# Side-chain changes in a nanobody against FeoA

The target is the iron transporter FeoA from Paraclostridium.

Target sequence: MSVNKLSIGSSGIVDYIFGENDFTRRLLALGCIEGTKITVKKIAPLGDPIIVNFRGFDIALRKKEAEYIKIK

Starting nanobody, numbered sequentially along the chain: ELQLVESGGGLVQAGGSLTVSCAASGFTFSSVVMGWSRQAPGKERELVAAISSGGRTRYADTVKGRFTISRDNAKNTLYLQMNSLKPEDTAMYYCAKIPKRLGEDTAYWGQGTQVTVSG

Predicted structure:
């Protein structure tokens, strides 16, 4: 399942990033990698963006961007 | 000394099926996420399927339901079964070791195997 399927306040453990583009390379560089805990902090009223936290970073994700992040 | 060697490509008619395989060496195959990417001339490379070390599979929407990725850890071999092939599936298919650790920024690719779907 992808991180966009988590409810607000829920956490998951990153399995891997499914995608190969500038955005996914940026996620890897920030340490969004296998074993990283990722938490959904907020979901905007229209369902996009999704605010997540990992490794102390708060990152705003579009729904499509959240789908790159696969959860164990 | 990491090596990925793809094989099994060829010419197939639309609607047909083909299996490509990838022999891997130079790393602990059972512990990594593996995938298949494809690239048609003039197009960007696209990751179409991936399989985790624990066997969890993911697919691009363009191939979901038609392609099946699998691995045989005893043989260090990755497979992609392609069914219901379309001319749009024509591409060079590459086996890939998917990055999953900090500091890994590039998947490793083999030489590729050509799949051509006519018709």
């Amino acid at each position: 399942m992808s991180v966009n399927k988590l409810s607000i306040g829920s956490s998951g453990i990153v399995d891997y990033i499914f995608g190969e583009n500038d955005f996914t390379r940026r996620l890897l560089a920030l340490g969004c990698i296998e074993g990283t805990k990722i938490t959904v902090k907020k979901i905007a009223p229209l369902g996009d963006p999704i605010i997540v936290n990992f490794r102390g970073f708060d990152i705003a994700l579009r729904k499509k961007e959240a789908e790159y992040i696969k959860i164990k | 000394e990491l090596q990925l060697v793809e094989s099994g490509g060829g010419l197939v008619q639309a609607g047909g099926s083909l299996t490509v395989s990838c022999a891997a060496s130079g790393f602990t195959f059972s512990s990594v996420v593996m995938g298949w990417s494809r690239q048609a001339p003039g197009k960007e490379r696209e990751l179409v399927a991936a399989i985790s070390s624990g066997g969890r599979t993911r697919y691009a929407d363009t191939v979901k339901g038609r392609f099946t990725i699998s691995r045989d850890n005893a043989k260090n071999t990755l497979y992609l079964q392609m069914n219901s092939l379309k001319p749009e599936d024509t591409a060079m298919y590459y086996c890939a070791k998917i990055p999953k650790r900090l500091g890994e920024d590039t998947a490793y690719w083999g030489q590729g195997t050509q799949v051509t779907v006519s018709g």

All structures and binding effects here are computed, and only experiments could confirm them.

## CDR2 and the neighboring loops

Round 1. What does R56Y, in the binder's CDR2, do to the starting design?

Prediction: Predicted affinity is lower, so the starting design remains the baseline, the best design so far and the one each round builds on. Binder R56 forms a salt bridge with D15, on a strand of the target. Tyrosine replaces that flexible, charged side chain with a neutral ring, and the variant has no reliable modelled position on FeoA. Either the lost charge or the added ring could be responsible.

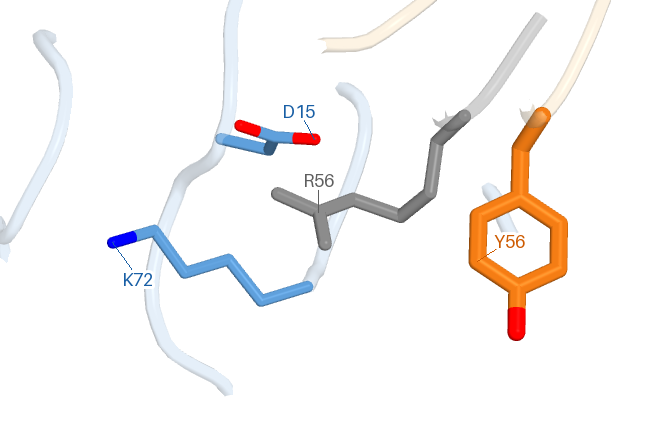
R56Y is shown with target D15 and K72, with the old side chain in gray, the new one in orange and target residues in blue. Each close-up shows one of several predicted models, with close polar atoms joined by dashes; the discussion ignores those that don't recur across predictions.

Round 2. How does Y59F/P99L, spanning CDR2 and CDR3, compare with the baseline?

Prediction: The pair brings a predicted loss and is dropped. Binder Y59 only grazes target F18, while binder P99 rests against L28 on a target helix. One change removes a hydroxyl and the other frees a backbone that proline holds rigid. The resulting complex is uncertain, and this round cannot separate the two effects.

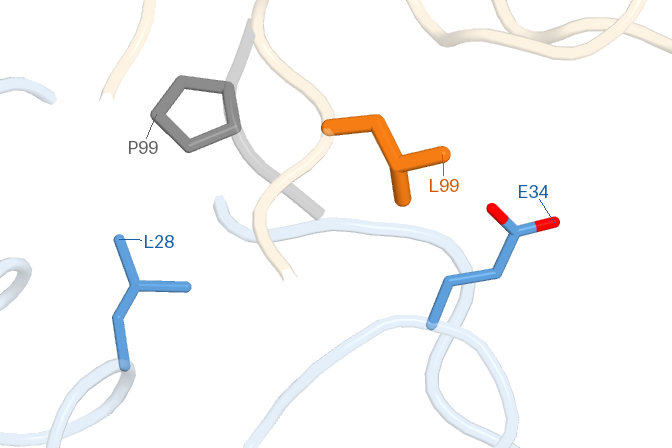
P99L is shown with target L28 and E34.

Round 3. What follows from A50V, which enlarges a small CDR2 side chain?

Prediction: Predicted affinity falls, and alanine stays. Binder A50 lies against the aromatic rings of target Y16 and F18. Valine is also nonpolar, but this variant cannot be placed with confidence. A likely reading is that the space beside the rings fits a methyl group better than a branched side chain.

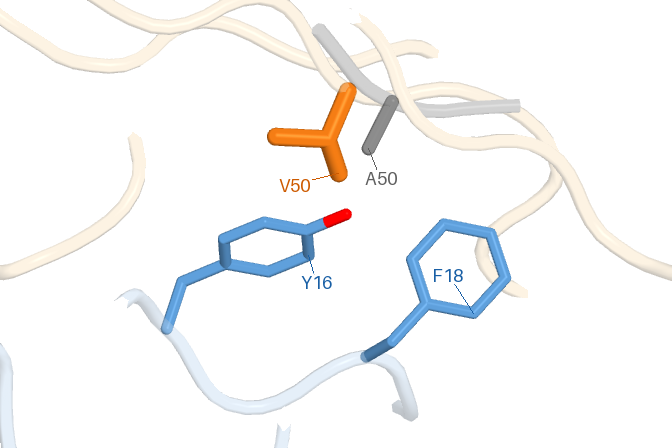
A50V appears beside target Y16 and F18.

Round 4. What is the effect of T57V, also in CDR2?

Prediction: Predicted affinity is about the same, and the baseline keeps threonine. The two side chains have similar shapes, and each just brushes target Y16, so the hydroxyl seems to contribute little. Elsewhere, a salt bridge appears between binder K100 and target E34, without a clear overall benefit.

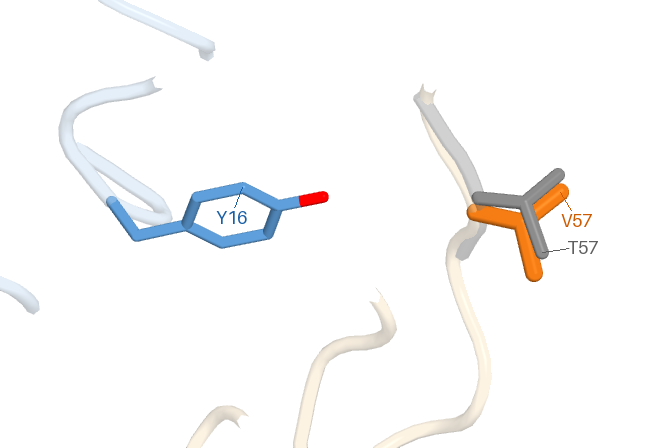
T57V is drawn with target Y16.

Round 5. How does the binder respond to V33N in CDR1?

Prediction: There is a predicted loss, so valine is retained. Binder V33 offers a nonpolar surface to the ring of target Y16. Asparagine is similar in size but ends in a polar amide, and no dependable binding arrangement emerges for it. The amide probably suits this spot poorly, since burying it is costly without hydrogen-bond partners.

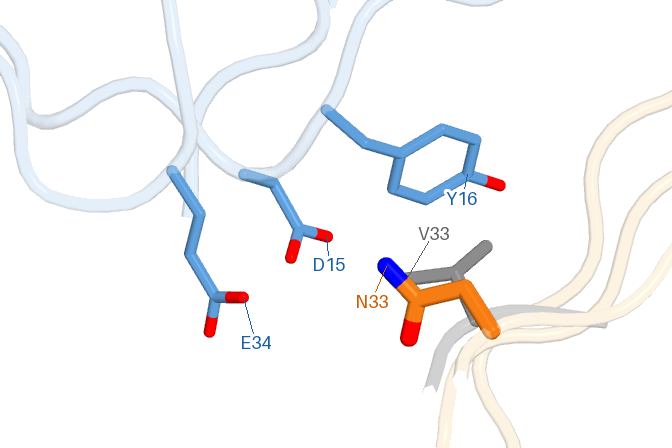
V33N is shown with target D15, Y16 and E34.

Round 6. What happens with S52Y in CDR2?

Prediction: Predicted affinity is lower, and the change is set aside. The small binder S52 sits against target Y16. Two tyrosines can stack when spacing and angle allow, but here the variant's placement is uncertain. The much larger side chain may crowd a surface that is already close to the target.

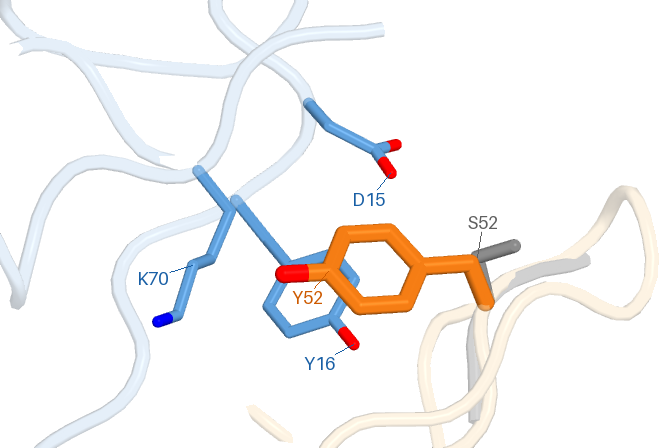
S52Y, with the variant laid onto the earlier design's pose, is shown with target D15, Y16 and K70.

Round 7. Where does R58M, in CDR2, leave the design?

Prediction: The result is a predicted loss, leaving the baseline as it is. Binder R58 forms a salt bridge with target D15, hydrogen bonds to target Y16 and the backbone of I71, and lies against target Y16, F18 and K70. Methionine keeps a long, flexible chain but lacks the charge and the hydrogen-bond donors. With no trustworthy structure for the variant, the tentative inference is that nonpolar packing alone is insufficient here.

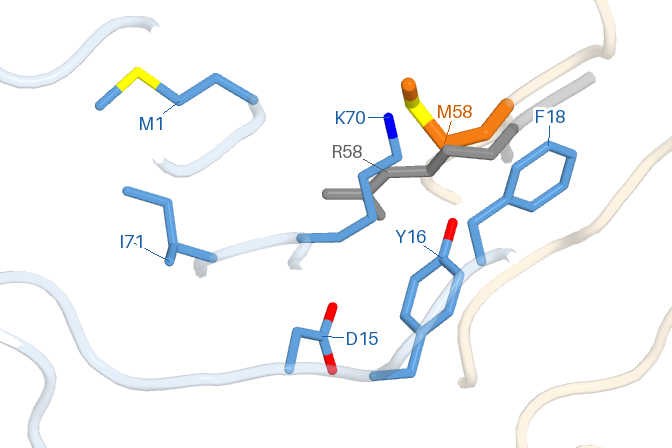
R58M appears with target M1, D15, Y16, F18, K70 and I71.

Round 8. What does V33L do in CDR1?

Prediction: Predicted affinity is essentially unchanged, and valine stays. Leucine meets target Y16 as valine does, and binder K100 picks up a salt bridge with target E34. Set beside V33N, this suggests that nonpolar character matters more than exact size at binder position 33.

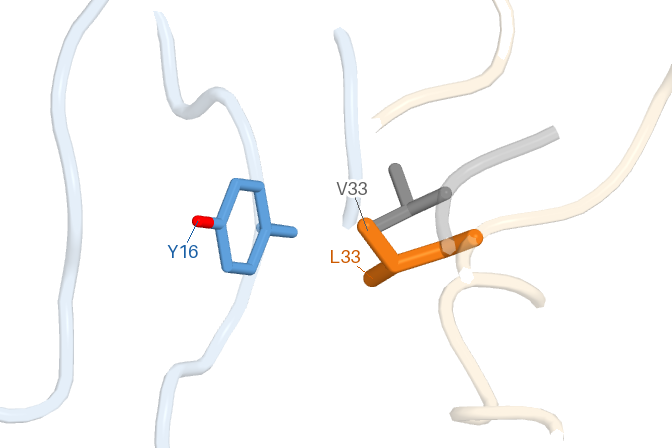
V33L is shown beside target Y16.

## CDR3 and the target surface from E20 to I33

Round 9. How does L102R, in CDR3, affect the design?

Prediction: Predicted affinity is higher, and this variant becomes the baseline. Binder L102 only skims target L28, A29, G31 and I33. Arginine hydrogen bonds to the backbone of target A29 and rests on G31. A29 lies near the end of a helix, where exposed carbonyls often welcome a positive donor, and this may outweigh the like charge of nearby target R55.

Other contacts shift too and may contribute. Binder D105 gains a salt bridge with target R25, and binder Y108 packs against and hydrogen bonds to target E20, which loses its contact with binder W109.

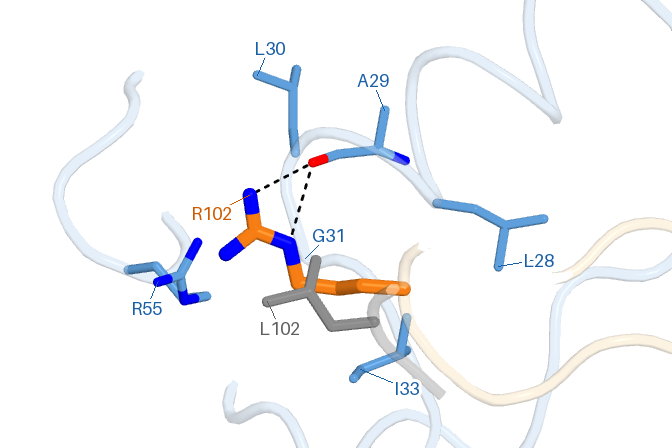
L102R is drawn with target L28, A29, L30, G31, I33 and R55.

Round 10. What comes of T106D, farther along CDR3?

Prediction: It gives a predicted loss and is not kept. In the baseline, binder T106 lies against target E20. Aspartate would put a negative charge beside that acidic side chain, so repulsion is a plausible cause, although the modelled complex is too uncertain to show it.

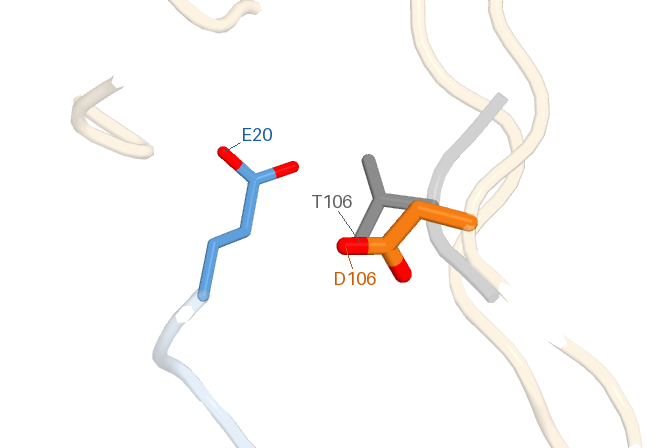
T106D appears with target E20.

Round 11. How does D105W, at the adjacent CDR3 position, fare?

Prediction: Predicted affinity drops, so aspartate remains. Binder D105 has mixed surroundings, pairing with target R25 while sitting near the like charge of target E20. Tryptophan removes both the attraction and the repulsion and adds a bulky ring system, and the variant has no convincing fit. The lost salt bridge, the bulk or both may be to blame.

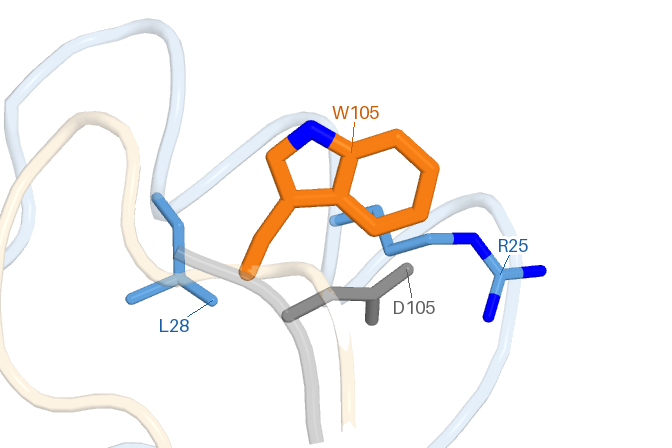
D105W is shown with target R25 and L28.

## The basic side chains of CDR2 and CDR3

Round 12. What is the combined effect of R58L/R102K, in CDR2 and CDR3?

Prediction: The predicted loss is large, and neither change is carried forward. In this baseline, binder R58 pairs with target D15, hydrogen bonds to the target I71 backbone and contacts target Y16, F18 and K70. Binder R102 engages the backbone of target A29 and rests on G31.

Leucine cannot make polar side-chain contacts, while lysine keeps the charge but has less reach than arginine and lacks its flat hydrogen-bonding head. The variant cannot be reliably positioned. Its result is consistent with R58M, but each change's share is unknown.

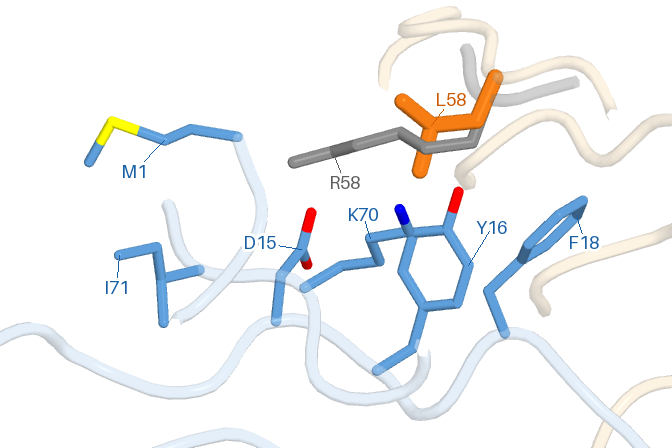
R58L is drawn with target M1, D15, Y16, F18, K70 and I71.

Round 13. What happens when R56K/K100R exchanges basic residues in the same two loops?

Prediction: A predicted gain makes this pair part of the baseline. Binder K56 gives up arginine's salt bridge with target D15 and only grazes target K72. At binder position 100, where lysine simply lies against target E34, arginine keeps that contact and adds a backbone-to-backbone hydrogen bond with it. R100 also reaches target D15 through a salt bridge and a hydrogen bond to its backbone, despite the positive K72 nearby.

Binder R58 loses its own bridge to D15, so that target charge is now met from CDR3 instead of CDR2. Binder I98 settles against target Y16 as binder S52 and R58 stop packing there, and binder R102 gains packing against target A29. The R100 contacts offer a likely explanation, but neither change is tested alone here.

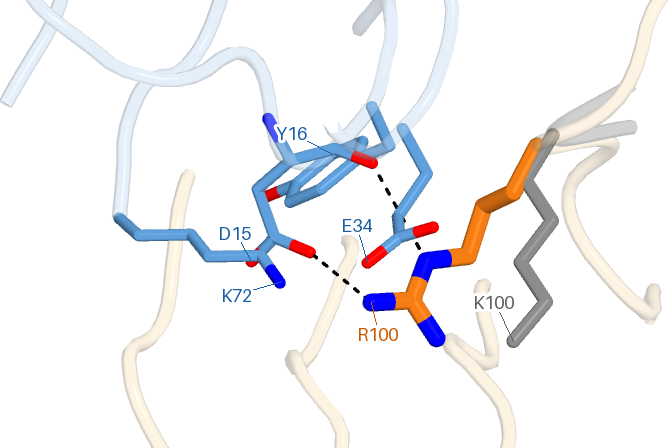
K100R appears with target D15, Y16, E34 and K72.

Round 14. How does R58N in CDR2 compare with this baseline?

Prediction: Predicted affinity rises, and N58 is carried forward. By now binder R58 has no salt bridge, and it rests on target F18 and K70 with its charge close to that lysine. Asparagine preserves the packing, removes the like-charge pairing and hydrogen bonds to target Y16 and K70.

Methionine and leucine are also neutral, but they cannot supply those hydrogen bonds, and they are tested on baselines where R58 still pairs with target D15. Both polarity and the surrounding residues probably determine what suits this position.

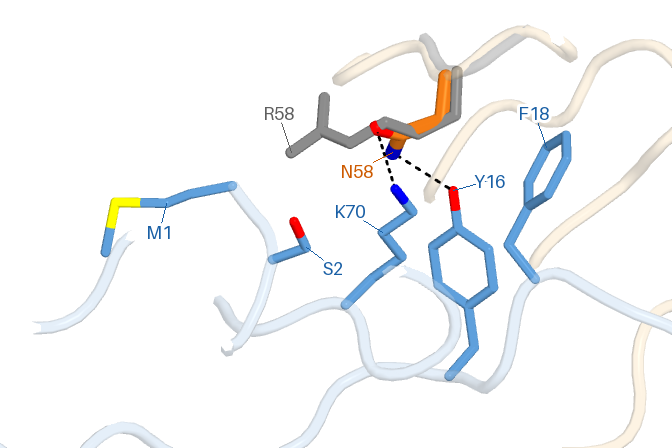
R58N is shown with target M1, S2, Y16, F18 and K70.

Round 15. What does K56R, restoring the starting CDR2 residue, do now?

Prediction: Predicted affinity holds about level, and the baseline keeps lysine. Arginine packs against target K72, which lysine hardly reaches, while a salt bridge between binder framework residue D61 and target K64 disappears. Either basic residue seems acceptable here, which points indirectly to K100R as the more useful change in round 13.

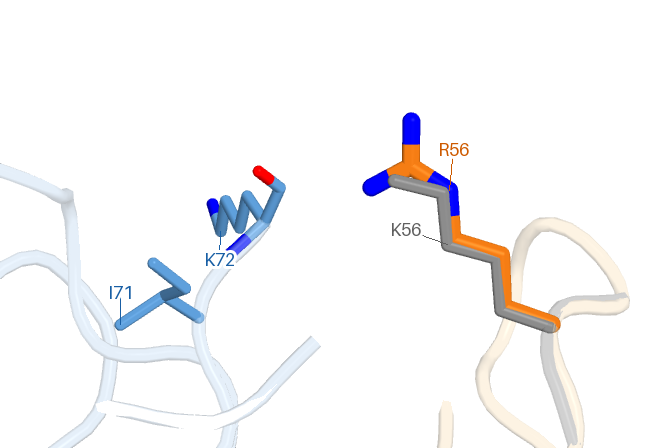
K56R is drawn with target I71 and K72.

## CDR3 at target L28 and E34

Round 16. What results from P99S/R100S, two neighboring changes in CDR3?

Prediction: Predicted affinity is far lower, and the baseline stands. Binder S99 scarcely reaches target L28, on which proline rests. Binder S100 retains the backbone hydrogen bond with target E34 but loses arginine's packing there, its salt bridges with target D15 and E34, and its bond to the D15 backbone.

Binder I98 also leaves target Y16, and binder D61 loses its bridge to target K64. Relief of like-charge contacts at target K72 and E20 apparently does not compensate. Serine seems too short for these roles, though the two effects are not separated.

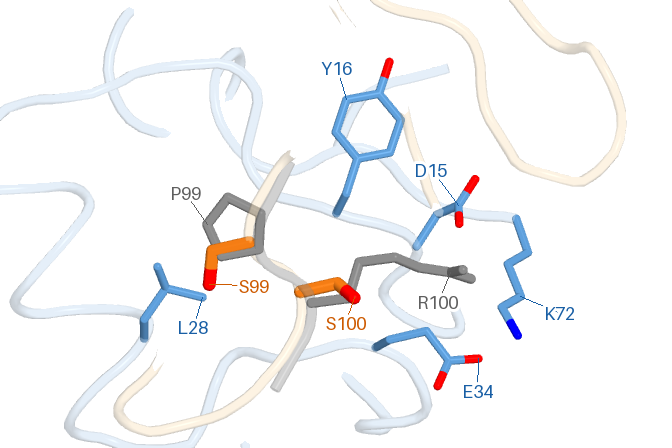
P99S/R100S appears with target D15, Y16, L28, E34 and K72.

Round 17. How does P99M alone affect the design?

Prediction: This is a predicted loss, so proline is kept. Methionine still contacts target L28, and binder D105 is no longer close to the like charge of target E20, so the contacts do not explain the result. Every variant that replaces P99 has lower predicted affinity, hinting that proline helps hold CDR3 in shape, although only this round changes it alone.

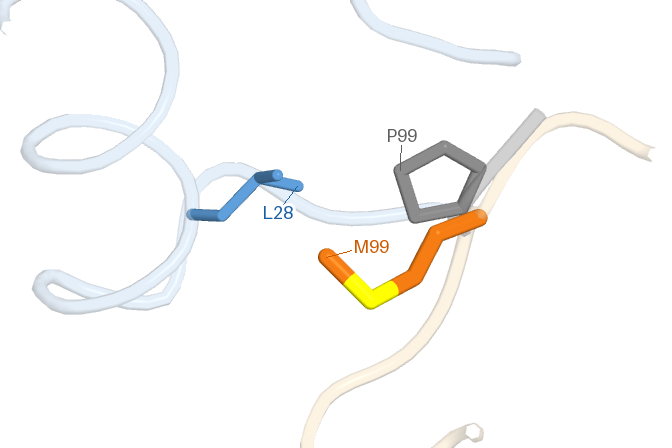
P99M is shown beside target L28.

## The interface as a whole

The best design of the series carries R56K/R58N/K100R/L102R. Its predicted affinity is far higher than that of the start, and its interface is modelled with moderate confidence.

Final nanobody sequence: ELQLVESGGGLVQAGGSLTVSCAASGFTFSSVVMGWSRQAPGKERELVAAISSGGKTNYADTVKGRFTISRDNAKNTLYLQMNSLKPEDTAMYYCAKIPRRRGEDTAYWGQGTQVTVSG

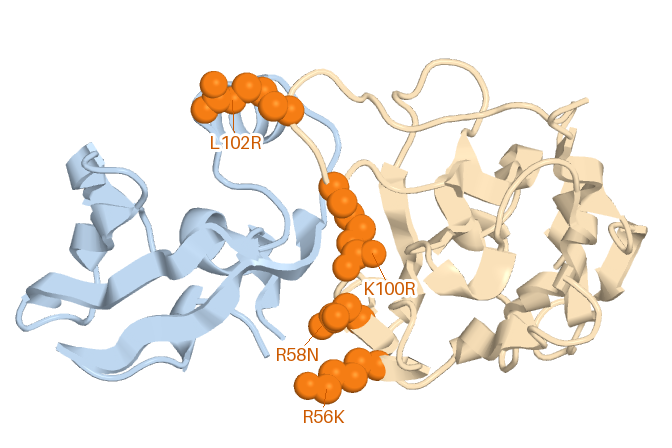
The whole final complex is shown with the target in pale blue, the binder in pale orange and the side chains that differ from the start as orange spheres.

Around target Y16 and F18, the predictions favor a nonpolar surface made by binder V33, L47, A50 and I98. Position 33 accepts valine or leucine, while position 50 and nearby position 52 appear best left small. Beside this patch, binder N58 supplies a neutral amide that hydrogen bonds to target Y16 and K70, an advantage seen with binder R100 already in place. In that setting, binder position 56 takes lysine or arginine.

In CDR3, the predictions favor proline at 99 against target L28, arginine at 100 to bridge target D15 and E34, and arginine at 102 to hydrogen bond to the backbone of target A29 and L30. Binder Y108 at target E20 and binder D61 at target K64 complete the modelled interface, though neither is varied here.

The predictions argue against a polar amide at binder position 33, extra bulk at 50 or 52, aromatic replacements for the charged residues at 56 and 105, and a purely nonpolar side chain at 58. They also disfavor replacing P99, alone or together with R100, and placing an acid at binder position 106 beside target E20.